Scientist: The target is an HTH MarR-type domain-containing protein from the Terrabacteria group, possibly just one domain of it: MPDQHATAAPFDASGYWYSSSTEERGVTVLNTLRAYRAAEVAMRARTRKSMKMNDTDLAALRFLLRAQRLGDPVSAKELAAQLKITSASTSVLINRLVASGHMLRHPHPTDKRAVLLTATGDSNSEVRDTMAAMHARMISTAESLDADEATAVVGFLQRMTAAIEIDDHHVDGDPTDAPDAAGTAGTAGAGHPAS

The starting binder is a nanobody, numbered sequentially rather than by an antibody scheme: QVQLQESGGGLVQAGGSLRVSCAASGRTSSISMTAWFRQAPGKEREFLAAMFDNGMTWYGDSVRGRFTISRDYAKNSVDLQLDGLRPEDTAVYYCAAYGPGSDSDDTSSPSYWGQGTQVTVSS

A model of the two together, with the target as the first chain:
């Protein structure tokens, strides 16, 4: 980051900036986390678009690849059931993935009205390779943290995970674990409604 | 142009074993699946097992656990090991090769059949 938080003028011991800095630091952390989550969602959408496949297509290929490892042939009916889509939607999906070279049909040896489906070797390699480069960059980024940084990040993420797993469906609306910021209506500026 | 030649049939006593082989020649790269069937006199042809081009295997219910399909790359063949043979396994054993399916209407017979090999199991 080129322009890090430029240090401002000297502080006195008034306390204002401690309260303001603590609240600002918390908001900055949360906004940064939100930005990362948005980038991750966008990255997953770009990956699907780059492969010219939607989420259901990828689920179909993953299911076929797993069945192939287990020696379990998959019919179009079984694929439809697994994906929880209609037979018509399944036919469209199969036609698209066969046309793109990701899936093959085979005759069914005992049911002349049925076909068996497999994923091609290109499908396995393409799915694997698309994700590998991104994962390698993420691993490299995580490995760039020193020990103290890694401990802080892990601890924070674990506590945030725990916080969002609490189910707050009761009518108790008062948050009791406000940050140690000066509990002014100080969230007033942070919650500015833009929309 | 694929030609299939079965071999390995013969006479065997109940409880015995045989290995039947389906050797393929010609444009074998067009084969997506090779299957074994059998037909006893007066009965319908019965599916036994299939070998897909990716190496996946699949077995009919009647022969589960007794028959094993495999590929022999040196002989360019798809073989069926018949173990625990019983007199009711007496039949002509056929191999068949299929090209890739094109869509759901294409449910026709295999592209190629072998001549068959007789397996006879005596009591």
């Amino acid at each position: 980051m080129p322009d890090q938080h430029a240090t401002a003028a000297p502080f006195d011991a008034s306390g204002y900036w401690y309260s303001s800095s603590t609240e600002e630091r918390g908001v900055t952390v949360l906004n940064t986390l939100r930005a990362y989550r948005a980038a991750e969602v966008a990255m997953r959408a770009r990956t699907r678009k780059s492969m010219k496949m939607n989420d259901t297509d990828l689920a179909a290929l993953r299911f076929l690849l797993r069945a192939q490892r287990l020696g379990d042939p998959v019919s179009a009916k079984e694929l439809a059931a697994q994906l929880k889509i209609t037979s018509a939607s399944t036919s469209v999906l199969i036609n698209r993935l066969v046309a793109s070279g990701h899936m093959l049909r085979h005759p069914h040896p005992t049911d002349k009205r049925a076909v068996l489906l497999t994923a091609t070797g290109d499908s396995n390699s393409e799915v694997r390779d698309t994700m590998a480069a991104m994962h390698a960059r993420m691993i490299s980024t995580a490995e760039s943290l020193d020990a103290d940084e890694a401990t802080a990040v892990v601890g924070f993420l674990q506590r945030m995970t725990a916080a969002i797993e609490i189910d707050d469906h009761h009518v108790d609306g008062d948050p009791t674990d406000a940050p140690d910021a000066a509990g002014t209506a100080g969230t007033a500026g942070a919650g500015h409604p833009a929309s | 142009q694929v030609q299939l030649q079965e071999s390995g049939g013969g006479l065997v006593q109940a409880g015995g074993s045989l290995r039947v082989s389906c050797a393929a020649s010609g444009r074998t790269s067009s084969i997506s699946m090779t299957a074994w069937f059998r037909q006893a006199p007066g009965k319908e042809r019965e599916f036994l097992a299939a070998m897909f081009d990716n190496g996946m295997t699949w077995y009919g219910d009647s022969v589960r656990g007794r028959f094993t399909i495999s590929r022999d790359y040196a002989k360019n063949s798809v073989d069926l090991q018949l173990d625990g043979l019983r007199p009711e396994d007496t039949a002509v054993y056929y191999c068949a090769a299929y090209g890739p399916g094109s869509d759901s209407d294409d449910t026709s017979s295999p592209s190629y059949w072998g001549q068959g090999t007789q397996v006879t199991v005596s009591s």

Where does it sit?

Colleague: Mainly on the target's strand residues R105 to P107 and V115 to A119, the loop between them, and a patch from Q68 to P73. All structures and outcomes here are computed predictions, with no binding measured. Each candidate is compared with the incumbent, the best design so far.

Scientist: Take F52->Y + T107->I. The binder's F52, in CDR2, rests against target H106 and L116. Its T107, in CDR3, lies against K112 and R113 and hydrogen-bonds to the K112 backbone. Should the pair go into affinity maturation?

Colleague: No, it is predicted to undermine binding. No reliable pose emerges. Isoleucine lacks threonine's hydrogen-bonding hydroxyl, while tyrosine adds one at a packed position, and either could be costly.

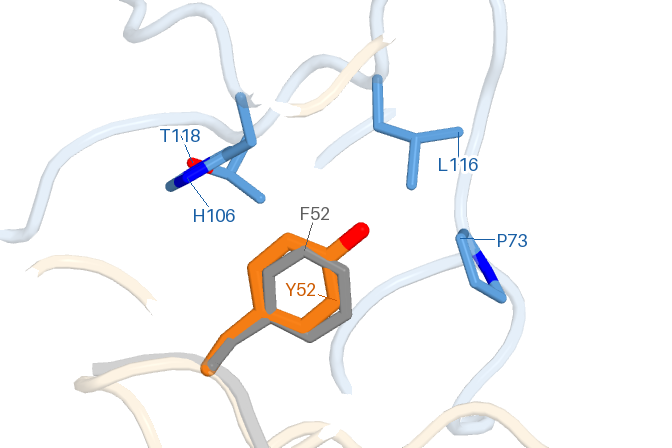
F52->Y overlaid on the earlier pose near target H106 and L116, with the old side chain gray, the new one orange and target residues blue. Throughout, dashed lines are the polar contacts of just the one model drawn; only those that persist from model to model count as bonds in the text.

Scientist: Next is M56->Q + W58->G in CDR2. M56 touches target Q68, G71 and P73, and W58 covers P73, H108, P109 and L116. Beneficial, detrimental or neutral?

Colleague: Detrimental, by prediction, and its placement is uncertain. Losing the indole ring and making position 56 polar probably strips away nonpolar packing.

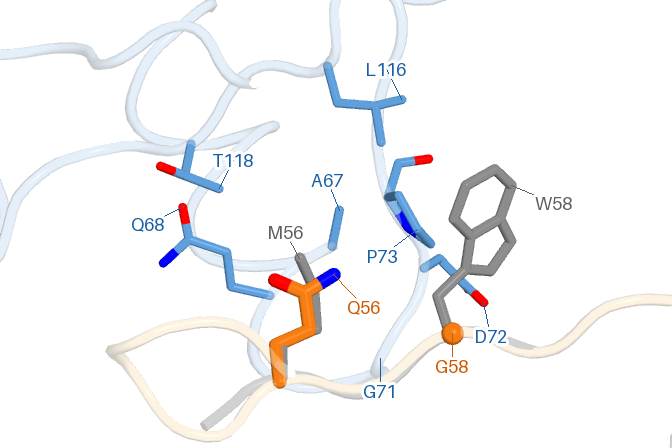
M56->Q + W58->G overlaid on the earlier pose near target Q68, P73 and L116.

Scientist: Consider S32->A + S108->K. S32, in CDR1, grazes target H106, and S108, in CDR3, grazes K112. Does that raise, lower or preserve binding?

Colleague: It lowers predicted binding, leaving no trustworthy pose. Such light contacts explain little, though lysine may be unwelcome near the target's positive K112.

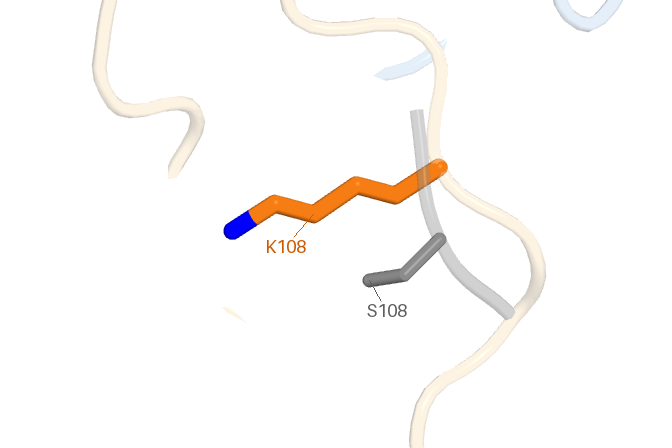
S108->K, with no target residue near enough to draw.

Scientist: Would you expect M33->F + T107->E to loosen the hold? M33, in CDR1, leans on target P109, and T107 has its bond to the K112 backbone.

Colleague: Yes, the modelled hold loosens, and the docking is unresolved. Glutamate might seem suited to K112 and R113, but like isoleucine it gives up the small hydroxyl side chain. Phenylalanine's bulk could equally be responsible.

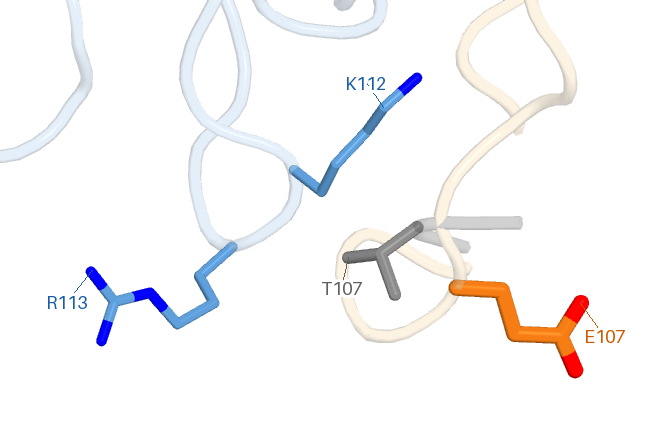
T107->E beside target K112 and R113.

Scientist: Is M33->L + W58->F worth taking forward? Both original residues touch target P109, and W58 also reaches P73, H108 and L116.

Colleague: No, it is expected to weaken binding, again without a dependable pose. A smaller ring may not span tryptophan's patch, though leucine's part isn't separated.

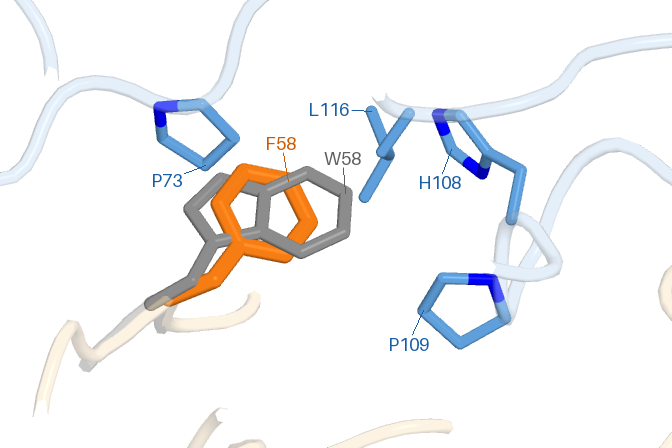
W58->F overlaid on the earlier pose near target P73, H108, P109 and L116.

Scientist: How would you label M56->F + G101->L? M56 lies on target Q68, G71 and P73, while G101, in CDR3, makes a backbone-to-backbone hydrogen bond with R105.

Colleague: Beneficial, with a large predicted gain, so this becomes the incumbent. F56 keeps methionine's contacts and adds D72 and T118. L101 keeps the backbone bond and now packs against R105, H106, P107 and V115. Both probably bury surface that was left uncovered, but their shares can't be separated.

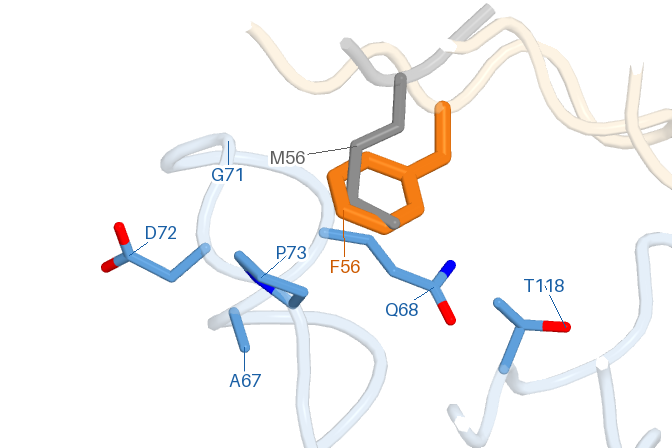
M56->F among target Q68, G71, D72, P73 and T118.

Scientist: What does Y98->I + S109->T do to binding? In CDR3, Y98 sits against target P107, and S109 just brushes it.

Colleague: It lowers predicted binding sharply. I98 still meets P107, T109 has no stable contact, and the binder's W58 picks up H108. Those changes hardly explain the drop. Perhaps a flat ring suits proline better than a branched chain does.

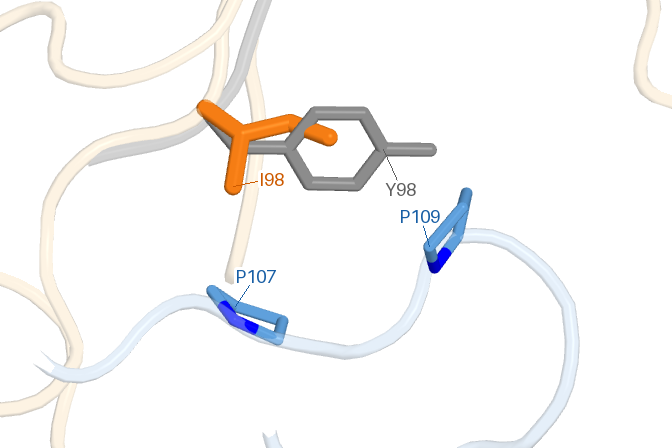
Y98->I beside target P107 and P109.

Scientist: Would F56->L + L101->E loosen the grip? F56 covers the target's Q68 to P73 patch and T118, and L101 lies along R105 to P107 and V115.

Colleague: Yes, greatly in the prediction, and no pose is convincing. Leucine offers less flat surface at 56, and glutamate puts charge against P107 and V115, which nearby R105 may not offset.

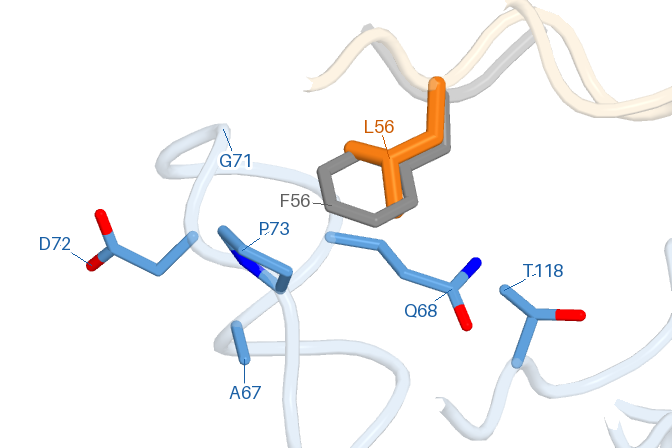
F56->L near target Q68, P73 and T118.

Scientist: Should N54->T + S109->I go into maturation? N54, in CDR2, hydrogen-bonds to the backbone of target A119, and S109 skims P107.

Colleague: No, predicted binding suffers badly. T54 rests on T120 without the A119 bond, and I109 still only skims P107. The binder's F56 loses T118, while W58 gains H108. Asparagine may help seat CDR2, although branching at 109 could also hurt.

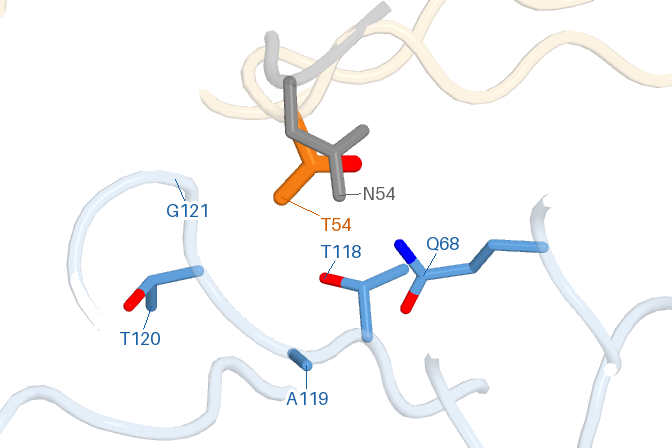
N54->T near target T118, A119 and T120.

Scientist: Choose a label for D103->S + S109->A. In CDR3, D103 lightly touches target N95 and R105, and S109 lightly touches P107.

Colleague: Neutral, as modelled, so the incumbent stays. S103 brushes only R105, and A109 settles against P107. These positions seem to tolerate small residues, unless opposing effects cancel.

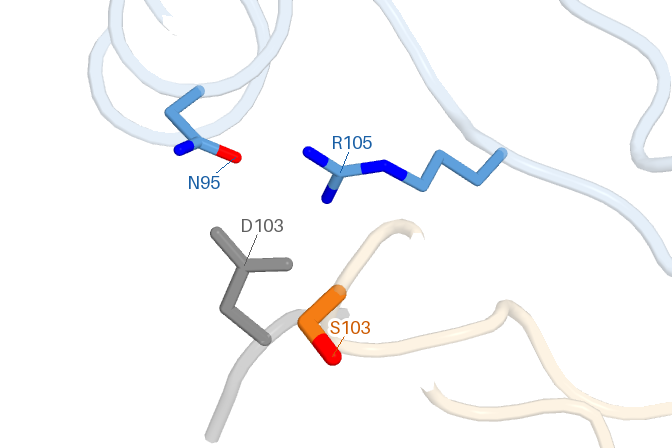
D103->S near target N95 and R105.

Scientist: Consider F56->H + L101->Q, replacing the ring over target P73 and the leucine against P107 and V115. Is binding raised, lowered or preserved?

Colleague: Lowered steeply, the prediction says, with no credible placement. Histidine keeps a ring and glutamine is uncharged, but both are polar. That fits a need for nonpolar packing at one or both positions.

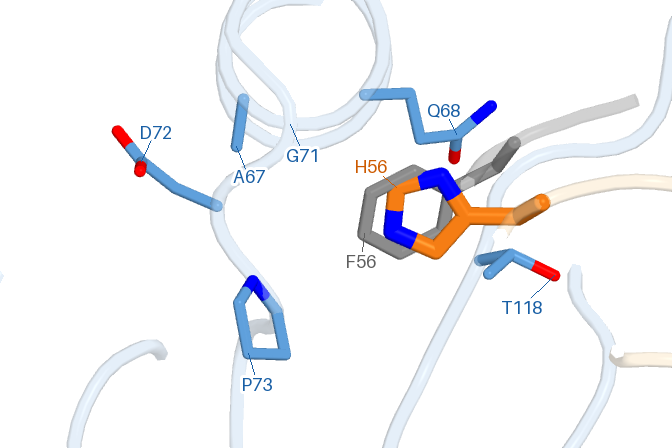
F56->H near target Q68, P73 and T118.

Scientist: Would S104->P + S108->D loosen the hold? Neither CDR3 serine has a lasting target contact in the incumbent.

Colleague: No, the predicted hold tightens, and this is the new incumbent. P104 packs against target N95, D108 grazes K112, and the binder's T107 gains packing on R113. Proline may stiffen the loop, and aspartate may complement the positive target residues, consistent with the earlier loss in the candidate carrying lysine there. Neither is tested alone.

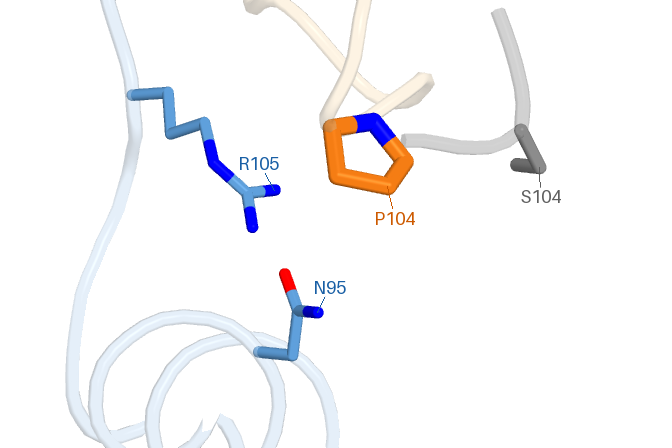
S104->P near target N95 and R105, with the old binder overlaid on the new pose.

Scientist: Should Y98->I + P104->Q advance? Y98 rests on target P107, and P104 on N95.

Colleague: No, it is predicted to undermine binding severely. Yet I98 touches both P107 and P109, and Q104 hydrogen-bonds to N95, so the contacts don't account for it. Both candidates with I98 fall heavily, which suggests the tyrosine matters, but lost proline rigidity may contribute.

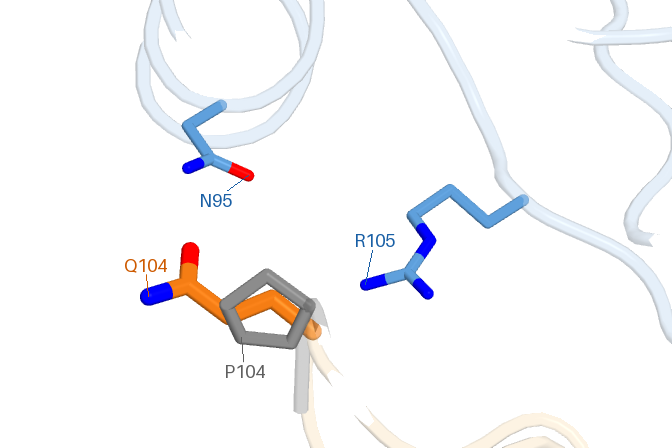
P104->Q near target N95 and R105.

Scientist: Which label fits S102->D + P104->R? S102, in CDR3, now only brushes target R105, and P104 lies against N95.

Colleague: Detrimental in the prediction. D102 and R104 each merely graze R105, and the N95 packing disappears. As with glutamine, replacing proline may relax the loop, while aspartate forms no evident salt bridge in return.

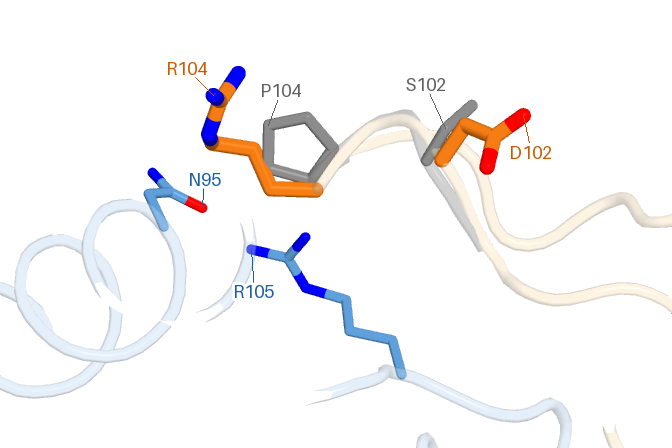
S102->D + P104->R near target N95 and R105.

Scientist: Consider G99->E + D106->R in CDR3. G99 has slight contact with target P107, and D106 with V115. What happens to binding?

Colleague: Predicted binding rises, making this the incumbent. E99 still only grazes P107, and R106 has no persistent target contact, so the interface offers no explanation. An effect on the loop's own shape is possible.

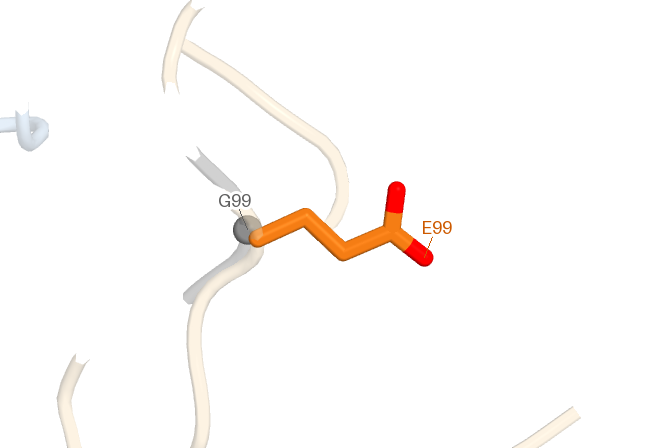
G99->E, with no target residue near enough to draw.

Scientist: Would M33->L + T57->K loosen the hold? M33 now just skims target H106, P107 and P109, and T57, in CDR2, skims G71.

Colleague: No, the modelled hold is about unchanged, and the incumbent stays. Both replacements keep the same faint contacts, suggesting peripheral positions. Tolerance of L33 also points toward W58->F as the cause of the earlier loss, although the background differs.

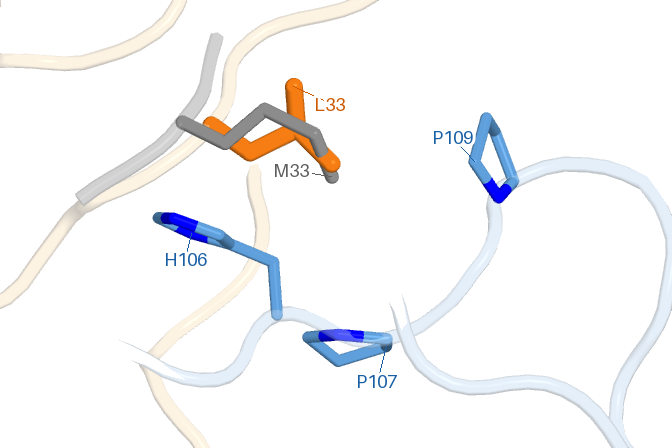
M33->L near target H106, P107 and P109.

Scientist: Which design is best overall?

Colleague: The one carrying M56->F + G99->E + G101->L + S104->P + D106->R + S108->D. Its predicted binding is far better than the start's, with moderate confidence in the interface.

Its sequence is: QVQLQESGGGLVQAGGSLRVSCAASGRTSSISMTAWFRQAPGKEREFLAAMFDNGFTWYGDSVRGRFTISRDYAKNSVDLQLDGLRPEDTAVYYCAAYEPLSDPDRTDSPSYWGQGTQVTVSS

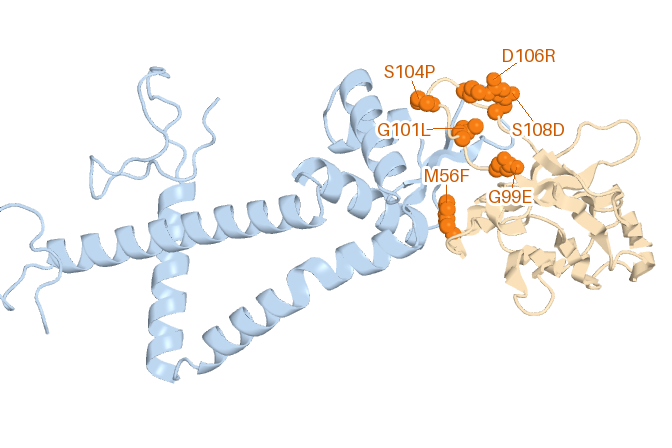
The final complex, with the target pale blue, the binder pale orange and side chains differing from the start as orange spheres.

Scientist: What does this target want from a binder?

Colleague: The predictions favor broad nonpolar packing, secured by hydrogen bonds to the target's backbone. They favor aromatic binder residues: F56 over the Q68 to P73 patch, W58 across P73, P109 and L116, F52 on H106 and T118, and Y98 on P107. Framework F37 and F47 also cover P109, though neither is varied. Position 101 suits a leucine that packs against P107 and V115 while its backbone bonds to R105.

Small polar binder residues supply other bonds: N54 to the A119 backbone, T107 to the K112 backbone, and S32 to H106. In CDR3, the predictions also favor P104 with D108, and E99 with R106, for less certain reasons.

They argue against polar residues at 56 and 101, shrinking W58, replacing Y98 or P104, and giving up those hydrogen bonds. Since every replacement comes paired with another, each single-position preference remains an inference.